# Swaps in an antibody Fv against MtrA

The target was the HTH araC/xylS-type domain of the transcriptional regulator MtrA from Neisseria gonorrhoeae.

Target sequence: KRLGHLIQKVIDKPEDEWNIDKMVAAANMSRAQLMRRFKSQVGLSPHAFVNHIRLQKGALLLKKTPDSVLEVALSVGFQSETHFGKAFKRQYHVSPGQYRKE

Starting Fv, numbered sequentially along each chain: VH: QVQLVQSGAEVKKPGASVKVSCKAFGYIFGIFAIHWVRQAPGQGLEWVGWILQYFGDTRYAQKFQGRVTMTRDTSISTAYMELSRLRSDDTAVYYCAREYHAGSYYFASWGQGTMVTVSS VL: DIQMTQSPSSVSASVGDRVTIACQASQYVDDNVNWYQQRPGKAPQLLIYKISNLFSGVPSRFSGSGSGTDFTLTINSLQPEDFATYYCQQLSGRPSTFGGGTKLEIK

Folding the sequences together gives this model.
Amino acid sequence: KRLGHLIQKVIDKPEDEWNIDKMVAAANMSRAQLMRRFKSQVGLSPHAFVNHIRLQKGALLLKKTPDSVLEVALSVGFQSETHFGKAFKRQYHVSPGQYRKE
Amino acid sequence: QVQLVQSGAEVKKPGASVKVSCKAFGYIFGIFAIHWVRQAPGQGLEWVGWILQYFGDTRYAQKFQGRVTMTRDTSISTAYMELSRLRSDDTAVYYCAREYHAGSYYFASWGQGTMVTVSS
Amino acid sequence: DIQMTQSPSSVSASVGDRVTIACQASQYVDDNVNWYQQRPGKAPQLLIYKISNLFSGVPSRFSGSGSGTDFTLTINSLQPEDFATYYCQQLSGRPSTFGGGTKLEIK
């Protein structure tokens, strides 16, 4: 359940700084164990997982709030609208603006 | 390994509602959307909608807007699809399916299907 | 909604044959086209994702190609276990939609 604890923390505050050291500490397991557990249980690296959750929260905010795409991107932890937009389109196959209109 | 186990077959009358459950097993907790796809006897696959497990965001095919509600209970790793005002042409096998990668929308894991029969 | 039109709706073939199934989108779709196999009484199984990528464990006799609005699934050297129904799926538009299916029958 140590992986579950880390997952919940990331879901609660995806915008926080989630470097590998912080994730290892939160999961209370070795770096190797963490990488193995993410591969087997999630199918993503820890970094990719954090970005995926940031994008999920971003998708919700696009639907539920009038915030600009830039405001959403920054609020979920991306450093720029451009990086958010690229990652969002890769994950959802539409731009953030288009996602909002649907 | 990932396993999706659905509730059992249902027989309903026109005008009733049905709620199908889909319980996830393995190493999946909430980061993957659950999609619902139905298949009428002898017919093709029809996408009904999706739900994001942790955030609860939903999208439904236009055909089902107003009649379908997708929910989840993350504490028991279970997604639900409820279809109301049933008609005979809602008779189908209803599948839940999970994305292979988070956000990928290609379905490597499928439930066994739930037959819903609407008899007049 | 993006409509996916599969052809043919059915095809009869013999073991060893090469079979090609086409799928046409009603509007441009990026690389977001997948293919599924469904055996009678079973849930669909993923074969190909993003036009041409074989899913883990899928035999190399399956291949996918296409771009824009026109996509194909090819089965080289048909085997007895390949007699099933095949569906394409697009993900570029929402909602995601499936083709009508192609039933592959033994001749």

Every structure and binding outcome here came from computation, not experiment.

## 1. VH A102L/G103E, VL L91Q

With these swaps, the mutant likely ranked alongside the starting design. In CDR-H3, Leu102 kept alanine's contact with target His52 and reached Leu44, while VH Glu103 formed a salt bridge with target Arg90. Lost packing at VH Phe32 and Trp50 may have offset this.

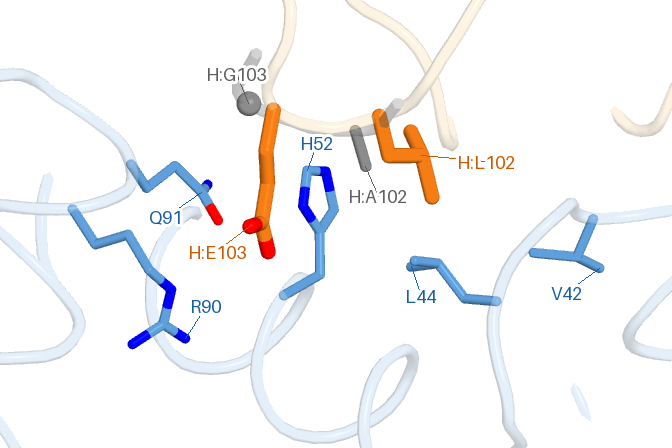
VH A102L/G103E near target Leu44, His52 and Arg90, with old side chains gray, new ones orange and target residues blue. Each close-up shows one of several predicted models, with close polar atoms joined by dashes; the text goes by what most predictions agree on, which may be fewer bonds.

## 2. VH A102P/G103E/Y105F

Our model estimated that these swaps left binding about the same, so the starting design stayed. VH Pro102 added target Leu44 and Gln91 to its contacts, and VH Glu103 and Phe105 both met target Arg90. These extra contacts brought no evident benefit.

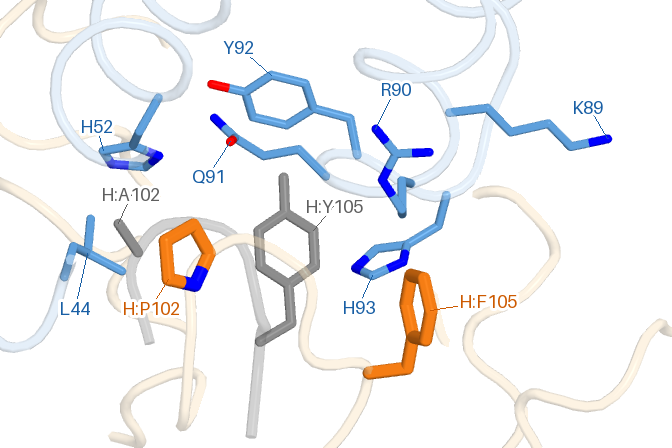
VH A102P/Y105F near target Leu44, His52, Arg90 and His93.

## 3. VH Y54P/G103E, VL N32Y

Note on these swaps: predicted affinity improved greatly, making this the best design so far. In CDR-H2, Tyr54 had rested on target Ile11; the compact proline also reached Ile53 and Gln56. VL Tyr32 lay against target His93, which asparagine had only grazed. VH Glu103 paired with target Arg90, as in both neutral mutants, suggesting that the other swaps mattered more.

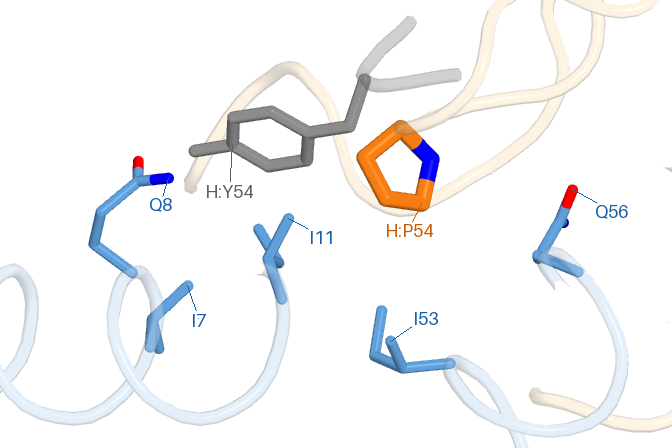
VH Y54P near target Ile11, Ile53 and Gln56.

## 4. VH G30L/L52I/A102L

Had these swaps been adopted, the target was expected to be held about equally tightly. VH Leu30 gained target Ile11, VH Ile52 added target Gln56, and VH Leu102 spread over target Val42, Leu44, Phe49 and His52. Lost contacts at VH Ile28 and Ile31 perhaps cancelled the gains.

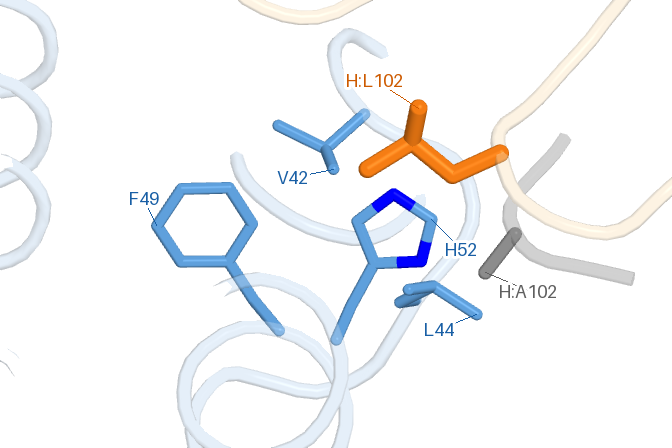
VH A102L near target Val42, Leu44, Phe49 and His52, with the old binder overlaid on the new pose.

## 5. VH P54A/H101G/A102L

With these swaps, the binder likely ranked above mutant 3, and it was carried forward. VH Leu102 covered target Leu44, Ala48 and His52, where alanine had only brushed Leu44. VH Ala54 traded some packing for a backbone hydrogen bond to target Gln56. Since earlier Leu102 mutants had been neutral, flexible VH Gly101 may have helped the loop settle.

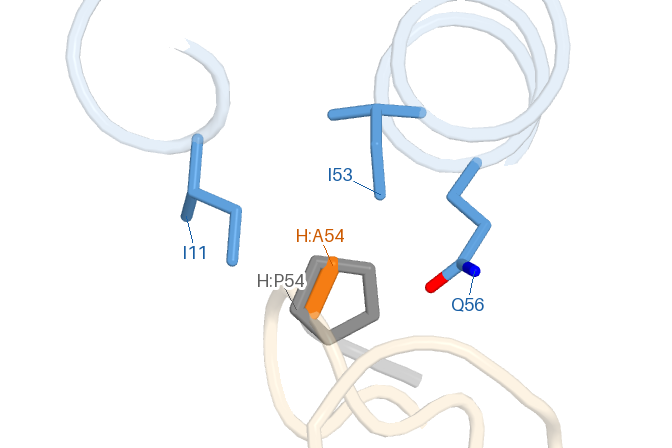
VH P54A near target Ile11, Ile53 and Gln56.

## 6. VH G30L/L52I, VL D30Y

Our model estimated that these swaps boosted binding, giving a new best design so far. VH Leu30 and Ile52 turned glancing contacts into packing against target Ile11 and Gln56, respectively. VL Tyr30 made no lasting contact, and VH Glu103 lost its salt bridge. Both VH swaps had appeared in neutral mutant 4, so context probably mattered.

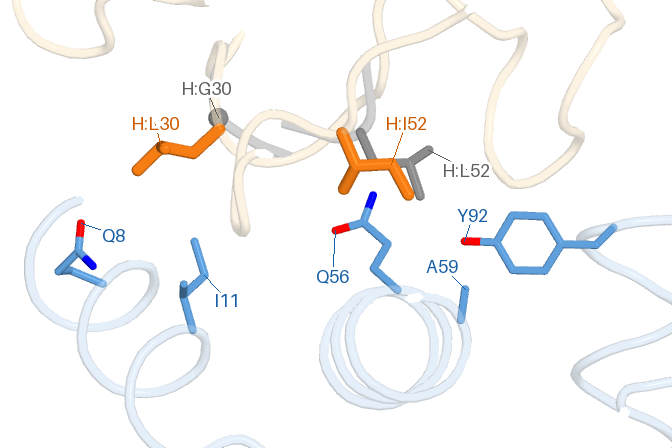
VH G30L/L52I near target Ile11, Gln56 and Tyr92.

## 7. VH R59H/L102F, VL Y32L

Note on this trio: predicted affinity weakened relative to mutant 6. VH His59 lost arginine's hydrogen bonds to the backbone of target Tyr99 and Glu102, though it still bonded to Tyr99. VH Phe102 missed target Ala48, perhaps fitting less well than leucine. VL Leu32 kept target His93.

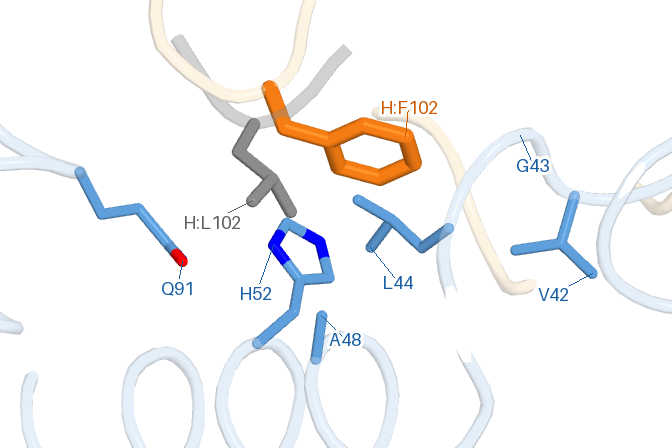
VH L102F near target Leu44, Ala48 and His52.

## 8. VH I31H/G101L/S104T

Adopting these swaps was predicted to loosen the hold on the target greatly. No reliable pose emerged, so new contacts could not be read. VH Ile31 had occupied a hydrophobic patch of target Ile7, Val42 and Phe49, plausibly a poor home for polar histidine.

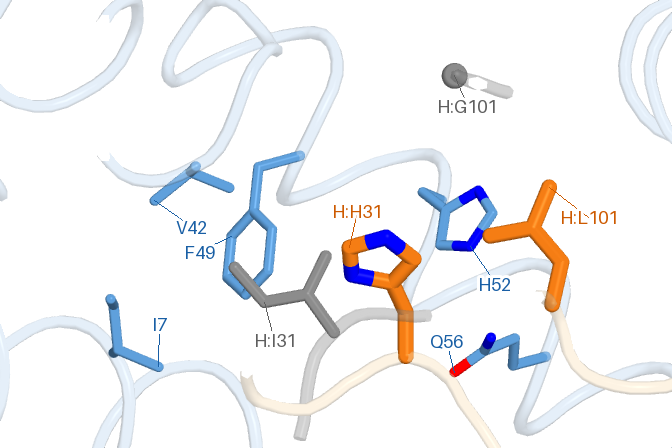
VH I31H/G101L near target Ile7, Val42, Phe49 and His52.

## 9. VH A54F/R59L/L102T

With these swaps, the binder likely ranked far below the best design so far. VH Leu59 could not replace arginine's hydrogen bonds, and VH Thr102 lost target Ala48. VH Phe54 stayed on target Ile11 while VH Phe55 lost it, suggesting crowding.

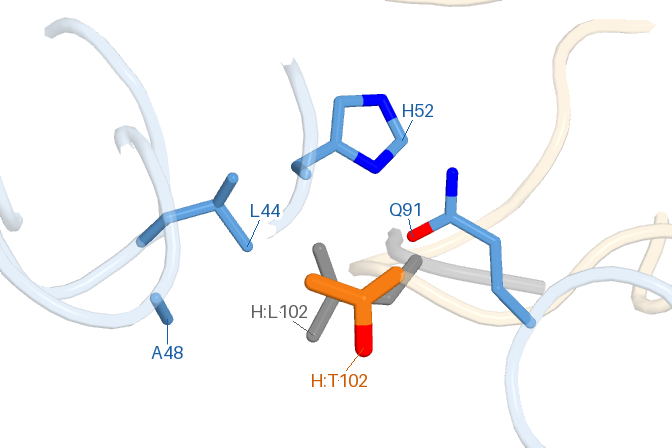
VH L102T near target Leu44, Ala48 and His52.

## 10. VH I52L/L102A/S104D

Our model estimated that these swaps diminished binding. VH Ala102 gave up leucine's packing. VH Ser104 had hydrogen-bonded to the backbone of target Gln91 and touched Tyr92; aspartate held neither. VH Leu52 picked up target Tyr92, apparently too little to compensate.

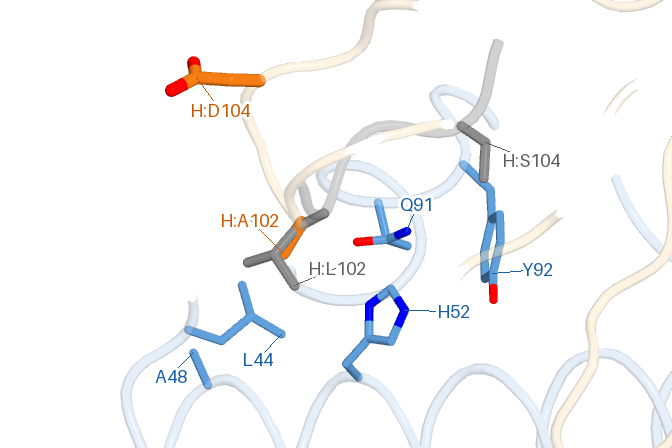
VH L102A/S104D near target Leu44, His52, Gln91 and Tyr92.

## 11. VH L102P, VL Y32L/P95G

Note on these swaps: predicted affinity stayed roughly level. VH Pro102 retained only target Leu44, VL Leu32 still met target His93, and VL position 95 remained out of contact. The contacts did not clearly explain why the lost packing was tolerated.

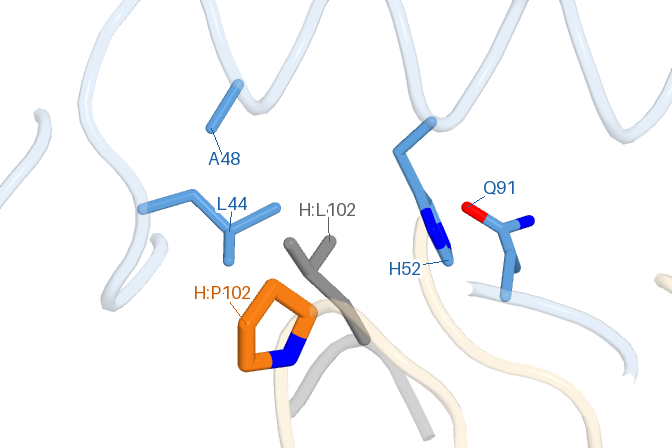
VH L102P near target Leu44, Ala48 and His52.

## 12. VH F32V/F55E, VL L91N

Had these swaps been adopted, the modelled grip on the target would have been far weaker. The mutant could not be placed with confidence. VH Phe55 had nestled among target Ile11, Ile53, Gln56, Lys57 and Leu60, and burying a carboxylate in that largely nonpolar site was probably costly.

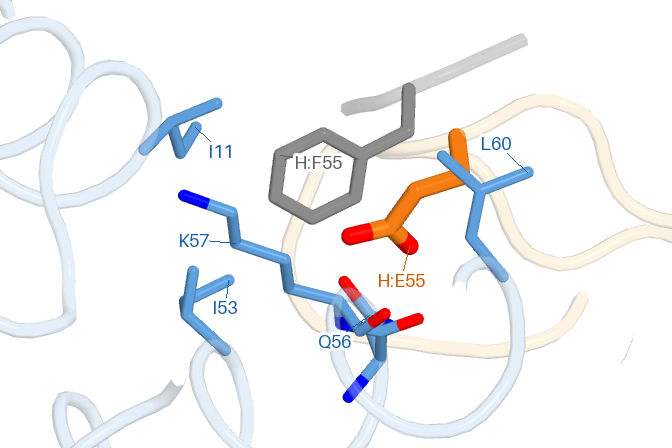
VH F55E near target Ile11, Ile53, Lys57 and Leu60.

## 13. VH Q53P/S104D, VL Y32H

With these swaps, the binder likely ranked below mutant 6. VH Asp104 again lost serine's contacts with target Gln91 and Tyr92, hinting that a charge fitted poorly there. VL His32 kept target His93, and VH position 53 had no stable contact before or after.

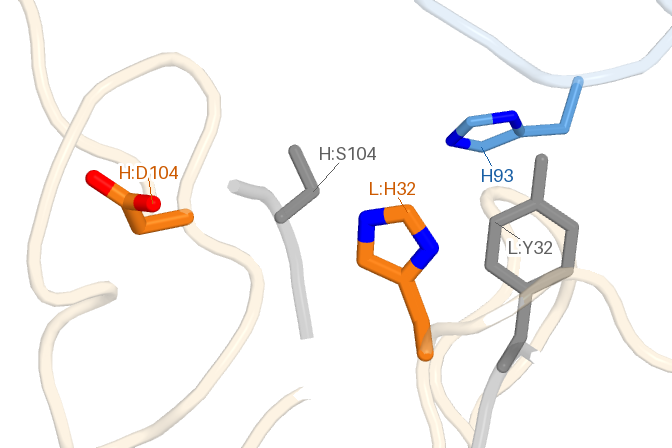
VH S104D and VL Y32H with target His93, the old binder overlaid on the new pose.

## 14. VH I31N/I52T/E103N

Our model estimated that these swaps sharply diminished binding. VH Asn31 lost target Val42 and the backbone hydrogen bonds to His52 and Gln56, consistent with that patch preferring a nonpolar partner. VH Thr52 kept target Gln56, while VH Asn103 gained hydrogen bonds to target His52 and Gln91.

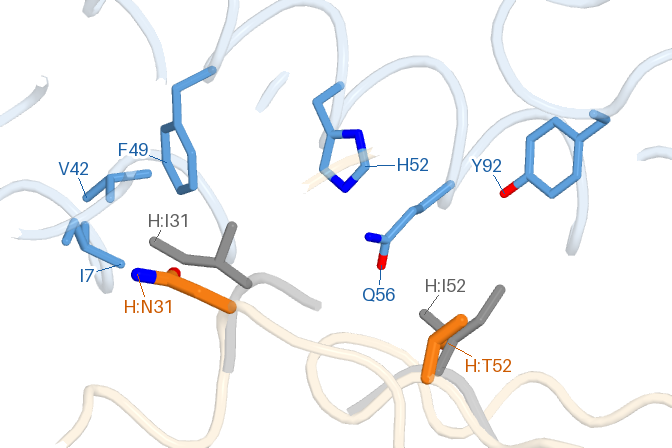
VH I31N/I52T near target Val42, Phe49 and Gln56.

## 15. VH W50V/Y106S, VL R94K

Note on this set: computed affinity was essentially unchanged. VH Val50 lost tryptophan's packing against target Tyr92 and Tyr99, and VL Lys94 lost arginine's salt bridge to target Glu102. The binder shifted position, and the contacts did not account for the tie.

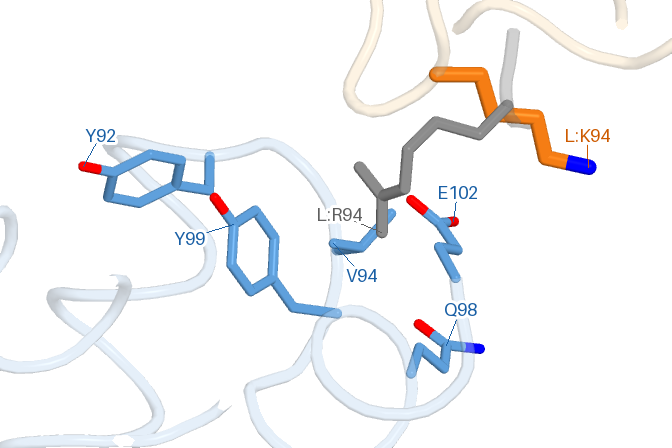
VL R94K near target Val94, Tyr99 and Glu102.

## 16. VH I28V/L30T/E103Y

Adopting these swaps was expected to leave the target more weakly held. Shorter, more polar VH Thr30 only skimmed target Ile11, where leucine had packed, a plausible cause. VH Val28 kept target Ile7, and VH Tyr103 gained contacts with target Arg90 and His93.

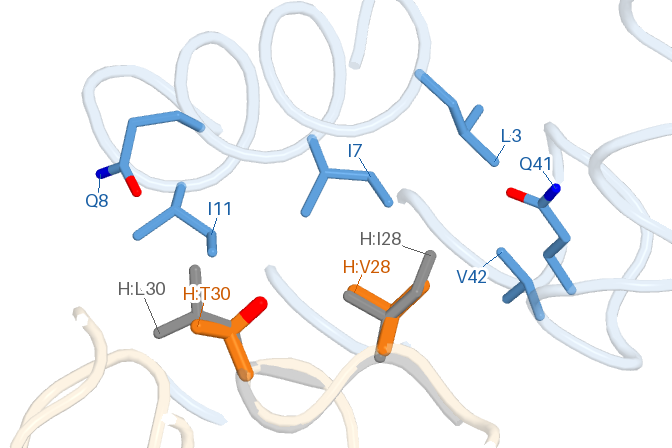
VH I28V/L30T near target Ile7, Ile11 and Gln41.

## 17. VH A54P/E103R, VL S92D

With these swaps, the binder likely ranked far below the best design so far. VH Arg103 pressed against target His52, Gln91 and Tyr92, whereas glutamate had made only faint contacts. Its bulk, or its charge near target Arg90, may have disturbed the fit, as VH Ile31 lost its backbone hydrogen bonds. VH Pro54 added target Ile53, and VL Asp92 stayed peripheral.

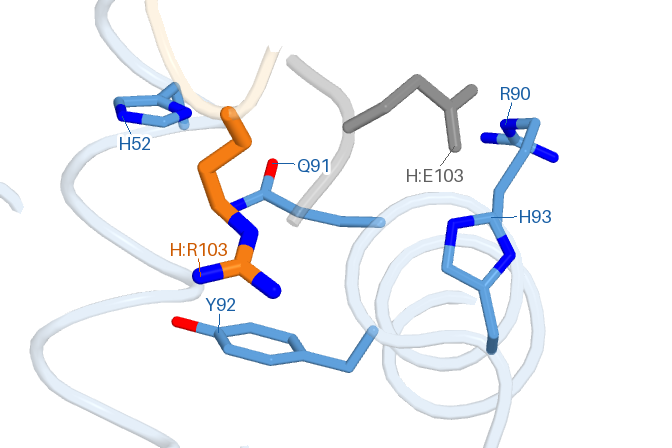
VH E103R near target His52, Arg90, Gln91 and Tyr92.

## 18. VH I31V/R59W, VL S92L

Our model estimated that these swaps did not appreciably change binding. VH Val31, also branched and nonpolar, preserved all of isoleucine's contacts. VH Trp59 lost arginine's hydrogen bonds, perhaps balanced by VL Leu92 settling against target His93.

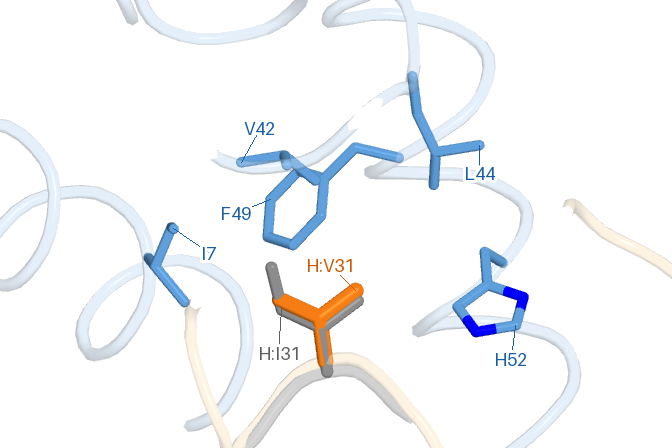
VH I31V near target Ile7, Val42 and Phe49.

## The final design

Mutant 6 was the overall best, predicted to bind far better than the start. It carried VH G30L/L52I/Y54A/H101G/A102L/G103E and VL D30Y/N32Y.

Final Fv: VH: QVQLVQSGAEVKKPGASVKVSCKAFGYIFLIFAIHWVRQAPGQGLEWVGWIIQAFGDTRYAQKFQGRVTMTRDTSISTAYMELSRLRSDDTAVYYCAREYGLESYYFASWGQGTMVTVSS VL: DIQMTQSPSSVSASVGDRVTIACQASQYVYDYVNWYQQRPGKAPQLLIYKISNLFSGVPSRFSGSGSGTDFTLTINSLQPEDFATYYCQQLSGRPSTFGGGTKLEIK

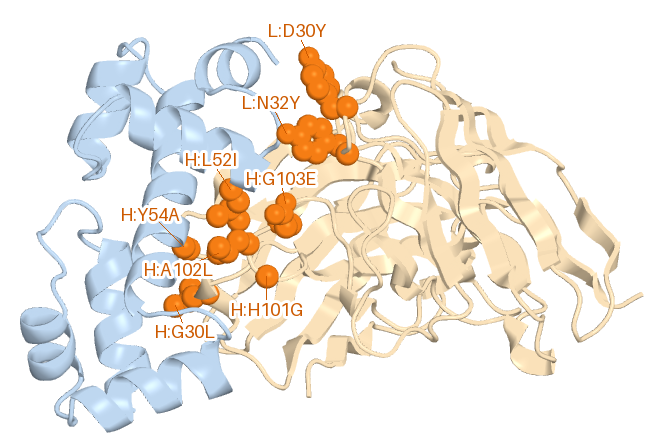
The final complex, with the target pale blue, the binder pale orange and side chains changed from the start as orange spheres.

## What MtrA wants from a binder

Because swaps always came in groups, preferences at single positions remain inferences. The predictions favored a hydrophobic core: isoleucine or valine at VH 31 against target Ile7, Val42 and Phe49, and phenylalanine at VH 55 against target Ile11, Ile53 and Leu60. Beside these, they favored VH Leu30, a small residue at VH 54, and VH Leu102 over target Leu44, though proline was tolerated there.

Around that core, the favored design paired VH Asp57 with target Lys63, VH Ser104 with the backbone of target Gln91, and VH Arg59 with the backbone of target Tyr99 and Glu102. Tyrosine or leucine at VL 32 covered target His93. VH Trp50 and VL Arg94 appeared replaceable.

The predictions disfavored mutants with polar residues at VH 31, acids at VH 55 or 104, a bulky aromatic at VH 54, or arginine at VH 103.